# Shaping a minibinder for an AraC family ligand binding domain

The target is an AraC family ligand binding domain-containing protein from Streptomyces, possibly just one domain of it. Its binding site spans several largely hydrophobic strands and the loops beside them.

Target sequence: MSQTGHPYAALTAVFVGDFTMPRGVKFATHQHPVHQLAWSAKGLLRIRTDSGSWLLPPSLALWIPAGLPHATEAEGDTVMRSPYVDPARCPESAAWTEPTVLAVGPSCAP

The 63-residue binder covers this site with two helices and an extended tail.

Starting design: MKENKKEVLKDLKEFLKDLRESFEKNDKSGKISSSTRRKLISILSFLLDALESGNFEVVDNPP

Here is the predicted structure of the unmutated complex.
Amino acid sequence: MSQTGHPYAALTAVFVGDFTMPRGVKFATHQHPVHQLAWSAKGLLRIRTDSGSWLLPPSLALWIPAGLPHATEAEGDTVMRSPYVDPARCPESAAWTEPTVLAVGPSCAP
Amino acid sequence: MKENKKEVLKDLKEFLKDLRESFEKNDKSGKISSSTRRKLISILSFLLDALESGNFEVVDNPP
Repeated sequence: MSQTGHPYAALTAVFVGDFTMPRGVKFATHQHPVHQLAWSAKGLLRIRTDSGSWLLPPSLALWIPAGLPHATEAEGDTVMRSPYVDPARCPESAAWTEPTVLAVGPSCAP
Repeated sequence: MKENKKEVLKDLKEFLKDLRESFEKNDKSGKISSSTRRKLISILSFLLDALESGNFEVVDNPP
């Protein structure tokens, strides 16, 4: 019997990671065969890849293509809520081979 | 206090809906290609359909 979660590629097309990350918590560089939309509902999330580094407040998400190595760090007390998507169940997503920032509408920055 | 599955779903769904609406309405300003925009909307719709139908799992111990 597994934990409350299941292996993301075997049972459903979508998994949602619910990770409470105190400041300074890191997930070391890794990769997985599913796409990830890295997003936090609270706090500040840093993602690093070979091609760049992104700092994501709750208004931004980073699309991380399947198989792309990346590391994650909580810059403050962060609540990460990231869906993971099986590429086989969403073929249109194969067109995205690089990390891509997604933002809600035009910014109304102070 | 740990948030439950219902709270996780609410926050994420709200963000994804806002993203999808942004791409649906922003077809004439800060341009991306029509093909790229359609693919993003399709991916976001796929995610929202899974969340709303309950066809997903929540995990709390990432790799």

All structures here are modeled, so every binding effect is a prediction, not a measurement. Each variant is built on the best design so far, called the working design, and compared with it. Swapped residues belong to the binder, and the residues they touch belong to the target.

## The helical face

Does p.Leu16Arg + p.Lys39Tyr + p.Leu40Val move binding up or down? In helix 1, Leu16 grazes target Leu37; in helix 2, Lys39 brushes Glu92, Ala95 and Trp96, while Leu40 rests on Trp96 and Leu102. Predicted binding deteriorates. Tyr39 settles against Glu92 and Ala95, but Arg16 finds no steady partner and Val40 loses Leu102, perhaps leaving that hydrophobic patch underfilled.

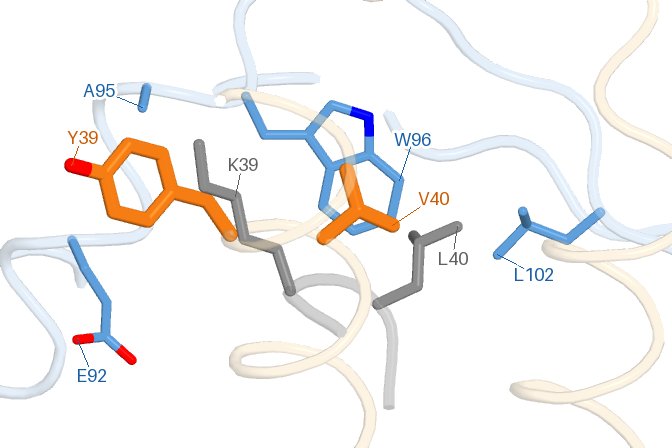
Swaps p.Lys39Tyr + p.Leu40Val beside target Glu92, Ala95, Trp96 and Leu102, with old side chains gray, new ones orange and target residues blue. In every panel, a dashed line is a polar contact in that particular model; the text counts only contacts that most of the models share.

Does p.Leu16Val + p.Ile43Phe + p.Phe56Met leave binding intact? Leu16 grazes Leu37, helix 2's Ile43 meets Trp63, Cys90 and Ser93, and the tail's Phe56 covers Val14. Yes, predicted binding is essentially untouched. Val16 loses contact, Phe43 lies on Trp63 and Val85, and Met56 adds Val16 of the target, apparently an even hydrophobic trade.

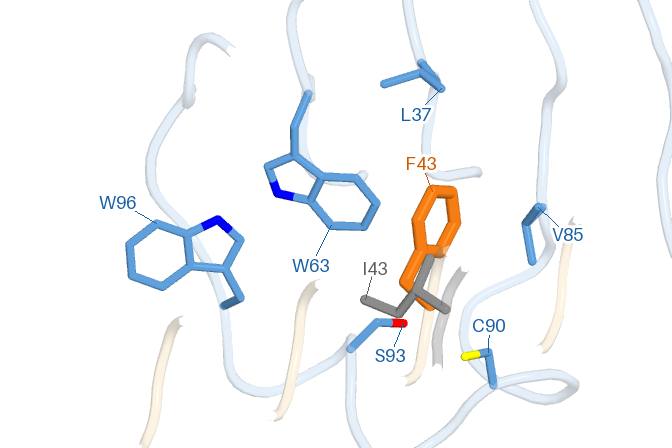
Swap p.Ile43Phe among target Trp63, Val85, Cys90 and Ser93.

Is there any benefit from p.Ser42Pro + p.Phe46Tyr + p.Asn55Phe? In helix 2, Ser42 skims Glu92 and Phe46 nestles among Ala13, Val14, Val85, Arg89 and Cys90; the tail's Asn55 skims Thr12 and Val14. Neither benefit nor harm is predicted. Pro42 and Phe55 contribute little contact, while Tyr46 keeps Val14 and Arg89, so an aromatic ring may suffice there.

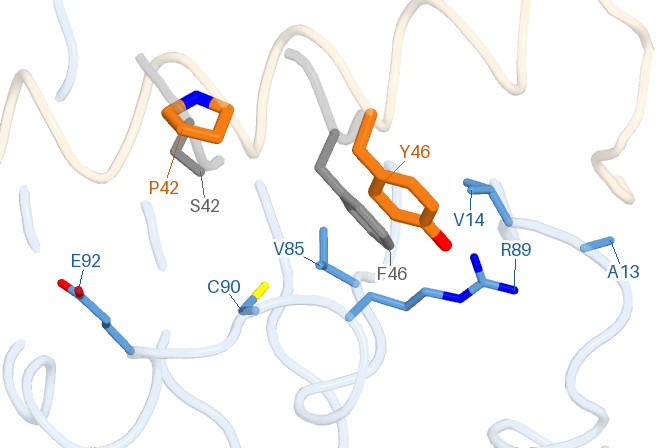
Swaps p.Phe46Tyr + p.Ser42Pro near target Val14, Val85, Arg89 and Glu92.

## The tail and its neighboring strands

What comes of p.Ser22Gly + p.Glu57Asp? Helix 1's Ser22 touches Val104 and hydrogen-bonds to the Gly105 backbone; the tail's Glu57 lies on target Phe15 and pairs backbones with Val14 and Val16. No meaningful shift is predicted. Gly22 loses its contacts and Asp57 leaves Phe15, but the backbone pairing survives and probably matters more.

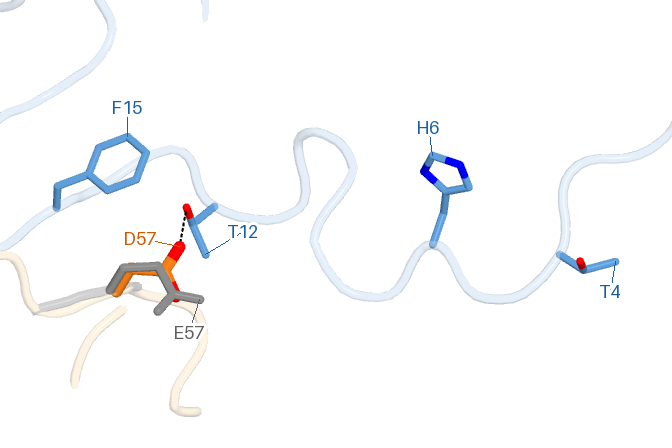
Swap p.Glu57Asp near target Thr12 and Phe15.

Does p.Lys39Asn + p.Val58Tyr make the binder less effective? Lys39 brushes the Glu92 loop, and the tail's Val58 brushes target Val16 and Asp18. No, it is predicted to be equally effective. Asn39 stays peripheral. Tyr58 leans on Val16, a gain possibly offset as binder Val59 loses its backbone bond to target Asp18.

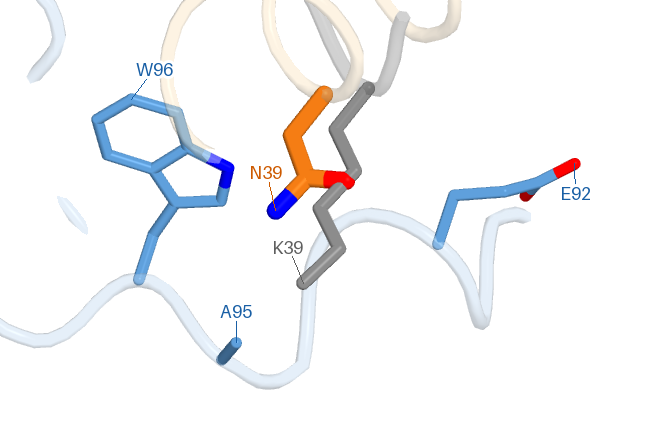
Swap p.Lys39Asn beside target Glu92, Ala95 and Trp96.

Which way does p.Val58Met + p.Pro62Leu take binding? Val58 has only those light contacts, and Pro62, near the tail's tip, sits on Phe19 and Phe27. Predicted binding improves, making this the working design. Met58 covers Val16, and Leu62 meets His32 and Tyr84, bonding to the latter through its backbone. Binder Pro63 gains backbone hydrogen bonds to target Gln36 and Thr72, suggesting a better-anchored tip.

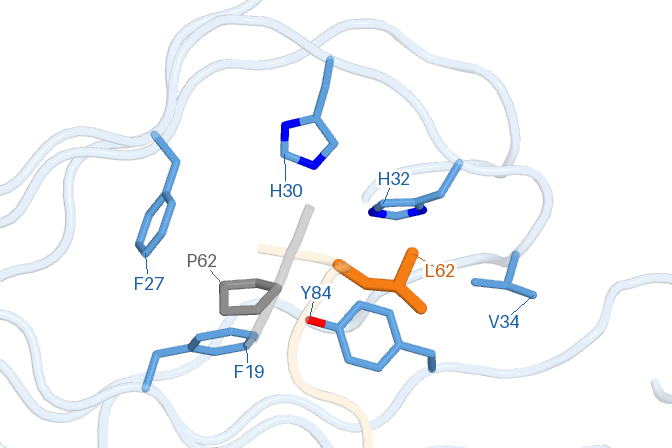
Swap p.Pro62Leu among target Phe19, Phe27, His32 and Tyr84.

## Helix 1 and the surface around target Trp39

Does binding hold up under p.Leu19Trp + p.Asn26Thr? Helix 1's Leu19 lies along Leu102, Ala103 and Val104, while Asn26, in the following loop, grazes Gly105 and Pro106. No, the pair is predicted to impair binding. Thr26 loses contact. Trp19 reaches Leu37, Trp39 and Ala61 but leaves Leu102, and its bulk may be what pushes binder Phe15 off Ala61.

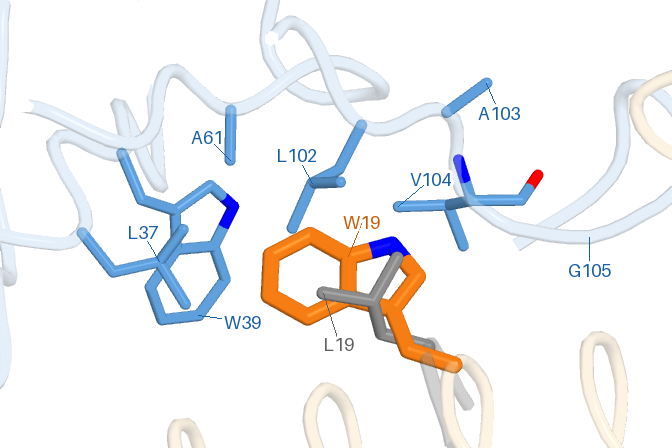
Swap p.Leu19Trp among target Leu37, Trp39, Ala61 and Leu102.

Does p.Leu12Tyr + p.Phe56Val offer any benefit? Helix 1's Leu12 fits against Val16, Trp39 and Pro83, and Phe56 now covers Val14 and Val16. None; it is a predicted liability. Tyr12 adds contacts, including hydrogen bonds to the Gly17 and Ser82 backbones, yet may crowd the site. Val56 also loses Val16, so the cause is uncertain.

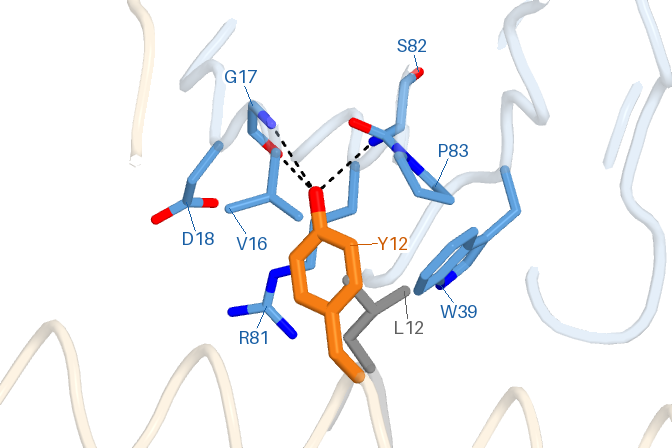
Swap p.Leu12Tyr near target Gly17, Trp39, Ser82 and Pro83.

What is the outcome of p.Asp11Glu + p.Asp60Pro? Helix 1's Asp11 forms a salt bridge with Arg81, and the tail's Asp60 skims Phe19. A reduction in binding is predicted. Both contacts persist, so they explain little; proline might constrain the tail, where Pro63 loses its bond to target Thr72.

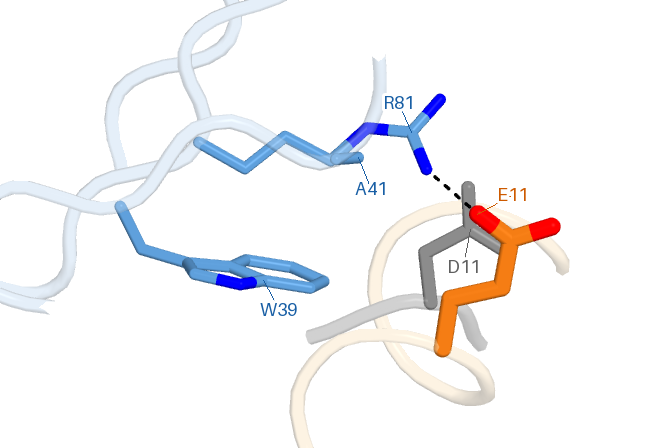
Swap p.Asp11Glu near target Trp39, Ala41 and Arg81.

Is the binder less effective with p.Leu12Val + p.Thr36Gln + p.Glu57Arg? Leu12 meets Val16, Trp39 and Pro83, helix 2's Thr36 touches Trp96, and Glu57 lies on target Thr12 and Phe15 while pairing backbones. No, it is predicted to be more effective and becomes the working design. Val12 sits on Arg81 and Pro83, while Gln36 and Arg57 retain their predecessors' partners. The compact valine may seat the helix better, though no swap is isolated.

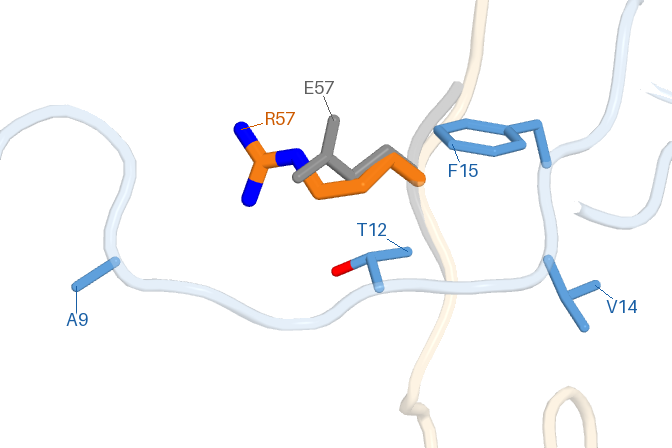
Swap p.Glu57Arg near target Thr12, Val14 and Phe15.

In which direction does p.Asp11Met + p.Leu51Phe shift binding? Asp11 touches Trp39 and bridges to Arg81, while helix 2's Leu51 grazes Val14 and Val16. Downward, by prediction. Phe51 settles onto Val14, Val16 and Pro83, but Met11 touches only Ala41, plausibly leaving Arg81 short of a polar partner.

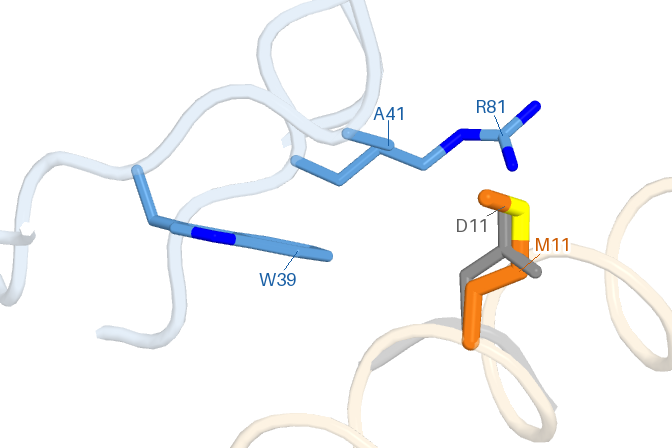
Swap p.Asp11Met beside target Trp39, Ala41 and Arg81.

Is binding preserved with p.Glu14Arg + p.Lys39Glu? Helix 1's Glu14 has no steady partner, and Lys39 still brushes the Glu92 loop. Yes, predicted binding barely moves. Arg14 grazes Trp39, and Glu39 hydrogen-bonds to the Ala94 and Ala95 backbones. Small losses along helix 1, or the nearby negative Glu92, may cancel that gain.

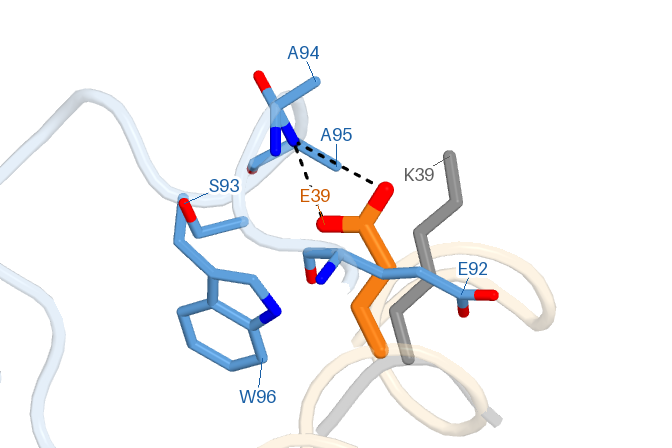
Swap p.Lys39Glu along the target loop from Glu92 to Trp96.

Is anything gained from p.Val12Lys + p.Arg38Val + p.Leu62Glu? Val12 rests on Arg81 and Pro83, helix 2's Arg38 skims Glu92, and Leu62 meets His32 and Tyr84. Nothing; predicted binding falls sharply. Lys12 bonds to the Gly17 backbone but brings positive charge beside Arg81. Val38 loses contact, and Glu62 shifts to His30, keeping only the backbone bond at Tyr84. Charging two hydrophobic positions is the likely cost.

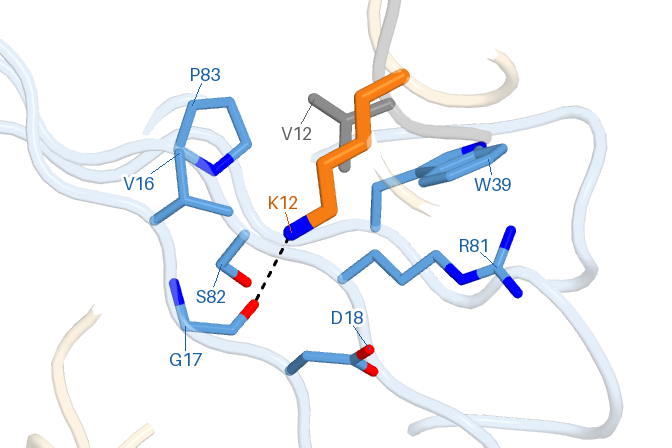
Swap p.Val12Lys near target Val16, Gly17, Arg81 and Pro83.

## Helix 2 and the surrounding contacts

How does binding fare with p.Ile43Gln + p.Arg57Gln + p.Val59Leu? Ile43 meets Trp63, Cys90 and Ser93; Arg57 and Val59 pair with the target strand and cover its Phe15, with Val59 also touching Tyr84. A reduction is predicted. The tail keeps these contacts, whereas Gln43 bonds to the Ser93 backbone and loses Cys90, suggesting that this spot prefers a nonpolar residue.

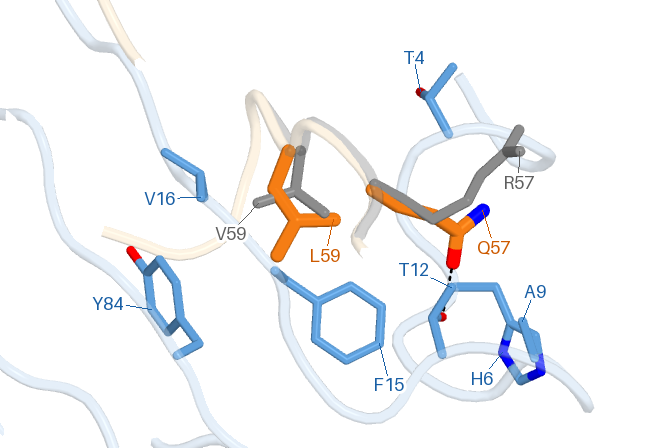
Swaps p.Val59Leu + p.Arg57Gln near target Thr12, Phe15, Val16 and Tyr84.

Does p.Lys39His + p.Asn55Asp weaken the binder? Lys39 lightly touches the Glu92 loop, and Asn55 skims Thr12 and Val14. No, it is expected to bind equally well. His39 leans on Glu92 and Asp55 stays marginal, consistent with tolerant edge positions.

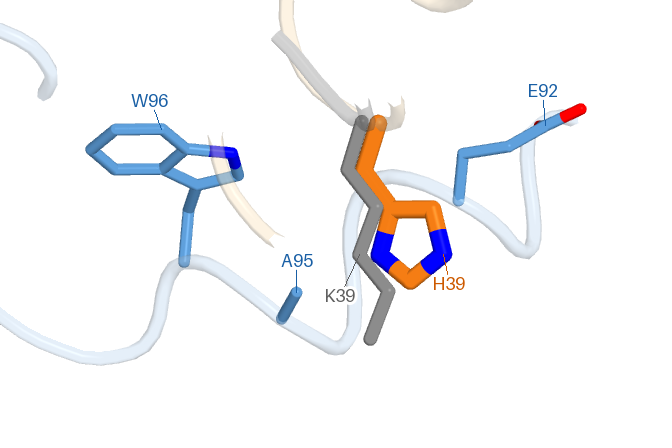
Swap p.Lys39His near target Glu92, Ala95 and Trp96.

Does binding rise or fall with p.Asp11Ser + p.Leu16Phe + p.Ala50His? Asp11 engages Trp39 and Arg81, Leu16 grazes Leu37 and Pro83, and helix 2's Ala50 touches Val14. Neither, according to the prediction. Ser11 hydrogen-bonds to Arg81, His50 keeps Val14, and Phe16 spreads over Leu37, Trp39, Ala61 and Pro83, perhaps compensating for the lost salt bridge.

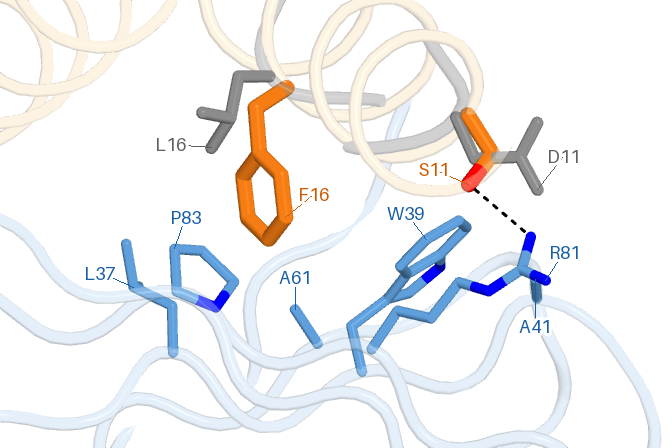
Swaps p.Leu16Phe + p.Asp11Ser among target Leu37, Trp39, Arg81 and Pro83.

Does p.Phe46Glu + p.Leu47Met + p.Val59Glu leave binding unharmed? Phe46 fills its niche around Val14 and Val85, neighboring Leu47 touches both, and Val59 covers target Phe15 and Tyr84. No, predicted binding suffers. Met47 rests on Pro83 and Val85, but both glutamates shed hydrophobic contacts, which a new salt bridge from Glu46 to Arg89 apparently cannot replace.

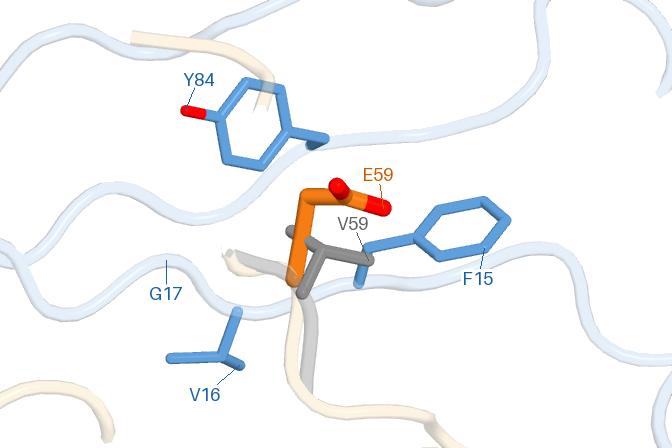
Swap p.Val59Glu near target Phe15, Val16 and Tyr84.

Is there a benefit to p.Phe46Ser + p.Arg57Lys + p.Pro63Thr? Phe46 occupies the same niche, Arg57 lies on target Thr12 and Phe15, and terminal Pro63 meets Phe19, Phe27 and His30. No, a loss is predicted. Thr63 hydrogen-bonds to His30 and Lys57 leaves Phe15, while Ser46 merely grazes Glu92. The emptied niche is the likeliest cause.

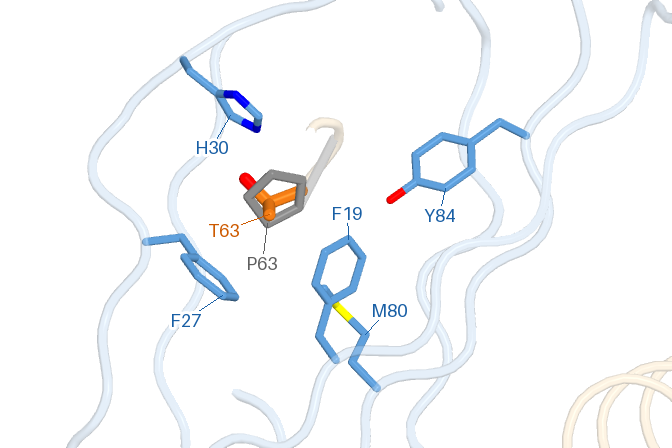
Swap p.Pro63Thr among target Phe19, Phe27 and His30.

What happens to binding with p.Lys39Glu + p.Leu40Met? Lys39 brushes Glu92, Ala95 and Trp96, and Leu40 rests on Trp96 and Leu102. An improvement is predicted, and this becomes the working design. Glu39 bonds to the Ala94 and Ala95 backbones despite the like charge of Glu92, and Met40 adds Trp63. Since Glu39 brings no net gain alongside Arg14, methionine's reach may be important, alone or in combination.

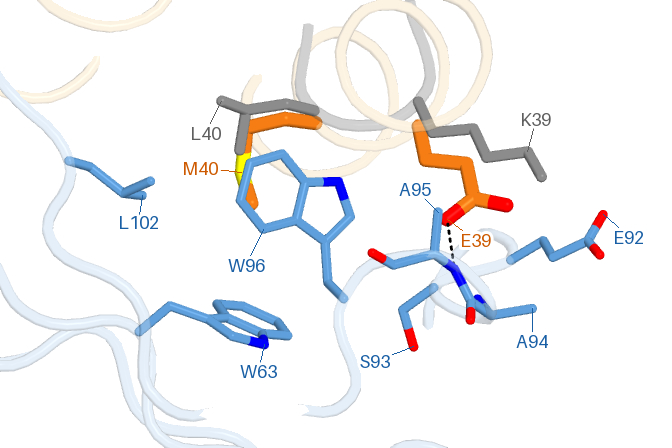
Swaps p.Lys39Glu + p.Leu40Met near target Trp63, Glu92, Ala95, Trp96 and Leu102.

## The whole interface

The best design overall carries p.Leu12Val + p.Thr36Gln + p.Lys39Glu + p.Leu40Met + p.Glu57Arg + p.Val58Met + p.Pro62Leu. It is predicted to bind far better than the starting design, with a confidently modeled interface.

Final design: MKENKKEVLKDVKEFLKDLRESFEKNDKSGKISSSQRREMISILSFLLDALESGNFRMVDNLP

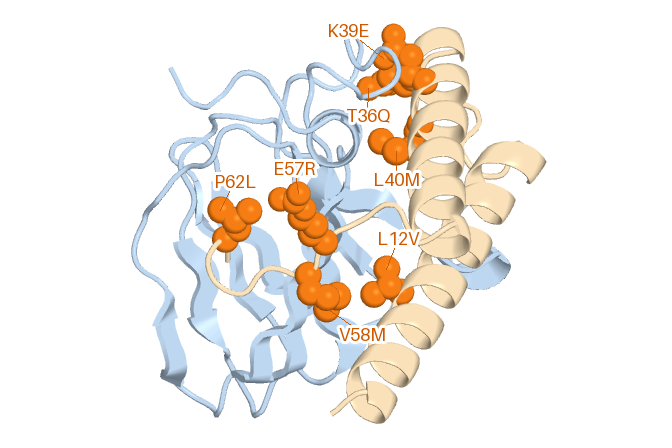
The final complex, with the target pale blue, the binder pale orange and side chains that differ from the start shown as orange spheres.

What does this target want? With swaps always tested in groups, each preference is an inference. In helix 1, the predictions favor a compact hydrophobic residue at binder position 12 and leucine at 19, flanking the binder's unchanged Phe15. Position 11 suits a short polar partner for target Arg81.

In helix 2, they favor a long nonpolar side chain at 40 that reaches target Trp63, Trp96 and Leu102, a hydrophobic residue at 43 and an aromatic ring at 46. Position 39 is tolerant, with glutamate able to grip the target's loop backbone. The tail does best with backbone pairing through 57 and 59, valine at 59, and methionine at 58 together with leucine at 62.

The predictions disfavor bulky rings at 12 and 19, charge at 12, 59 and 62, a shorter side chain at 40, and replacing the hydrophobic residues at 43 or 46 with nonaromatic polar ones. In these models, an extra hydrogen bond or salt bridge seldom repays lost hydrophobic packing.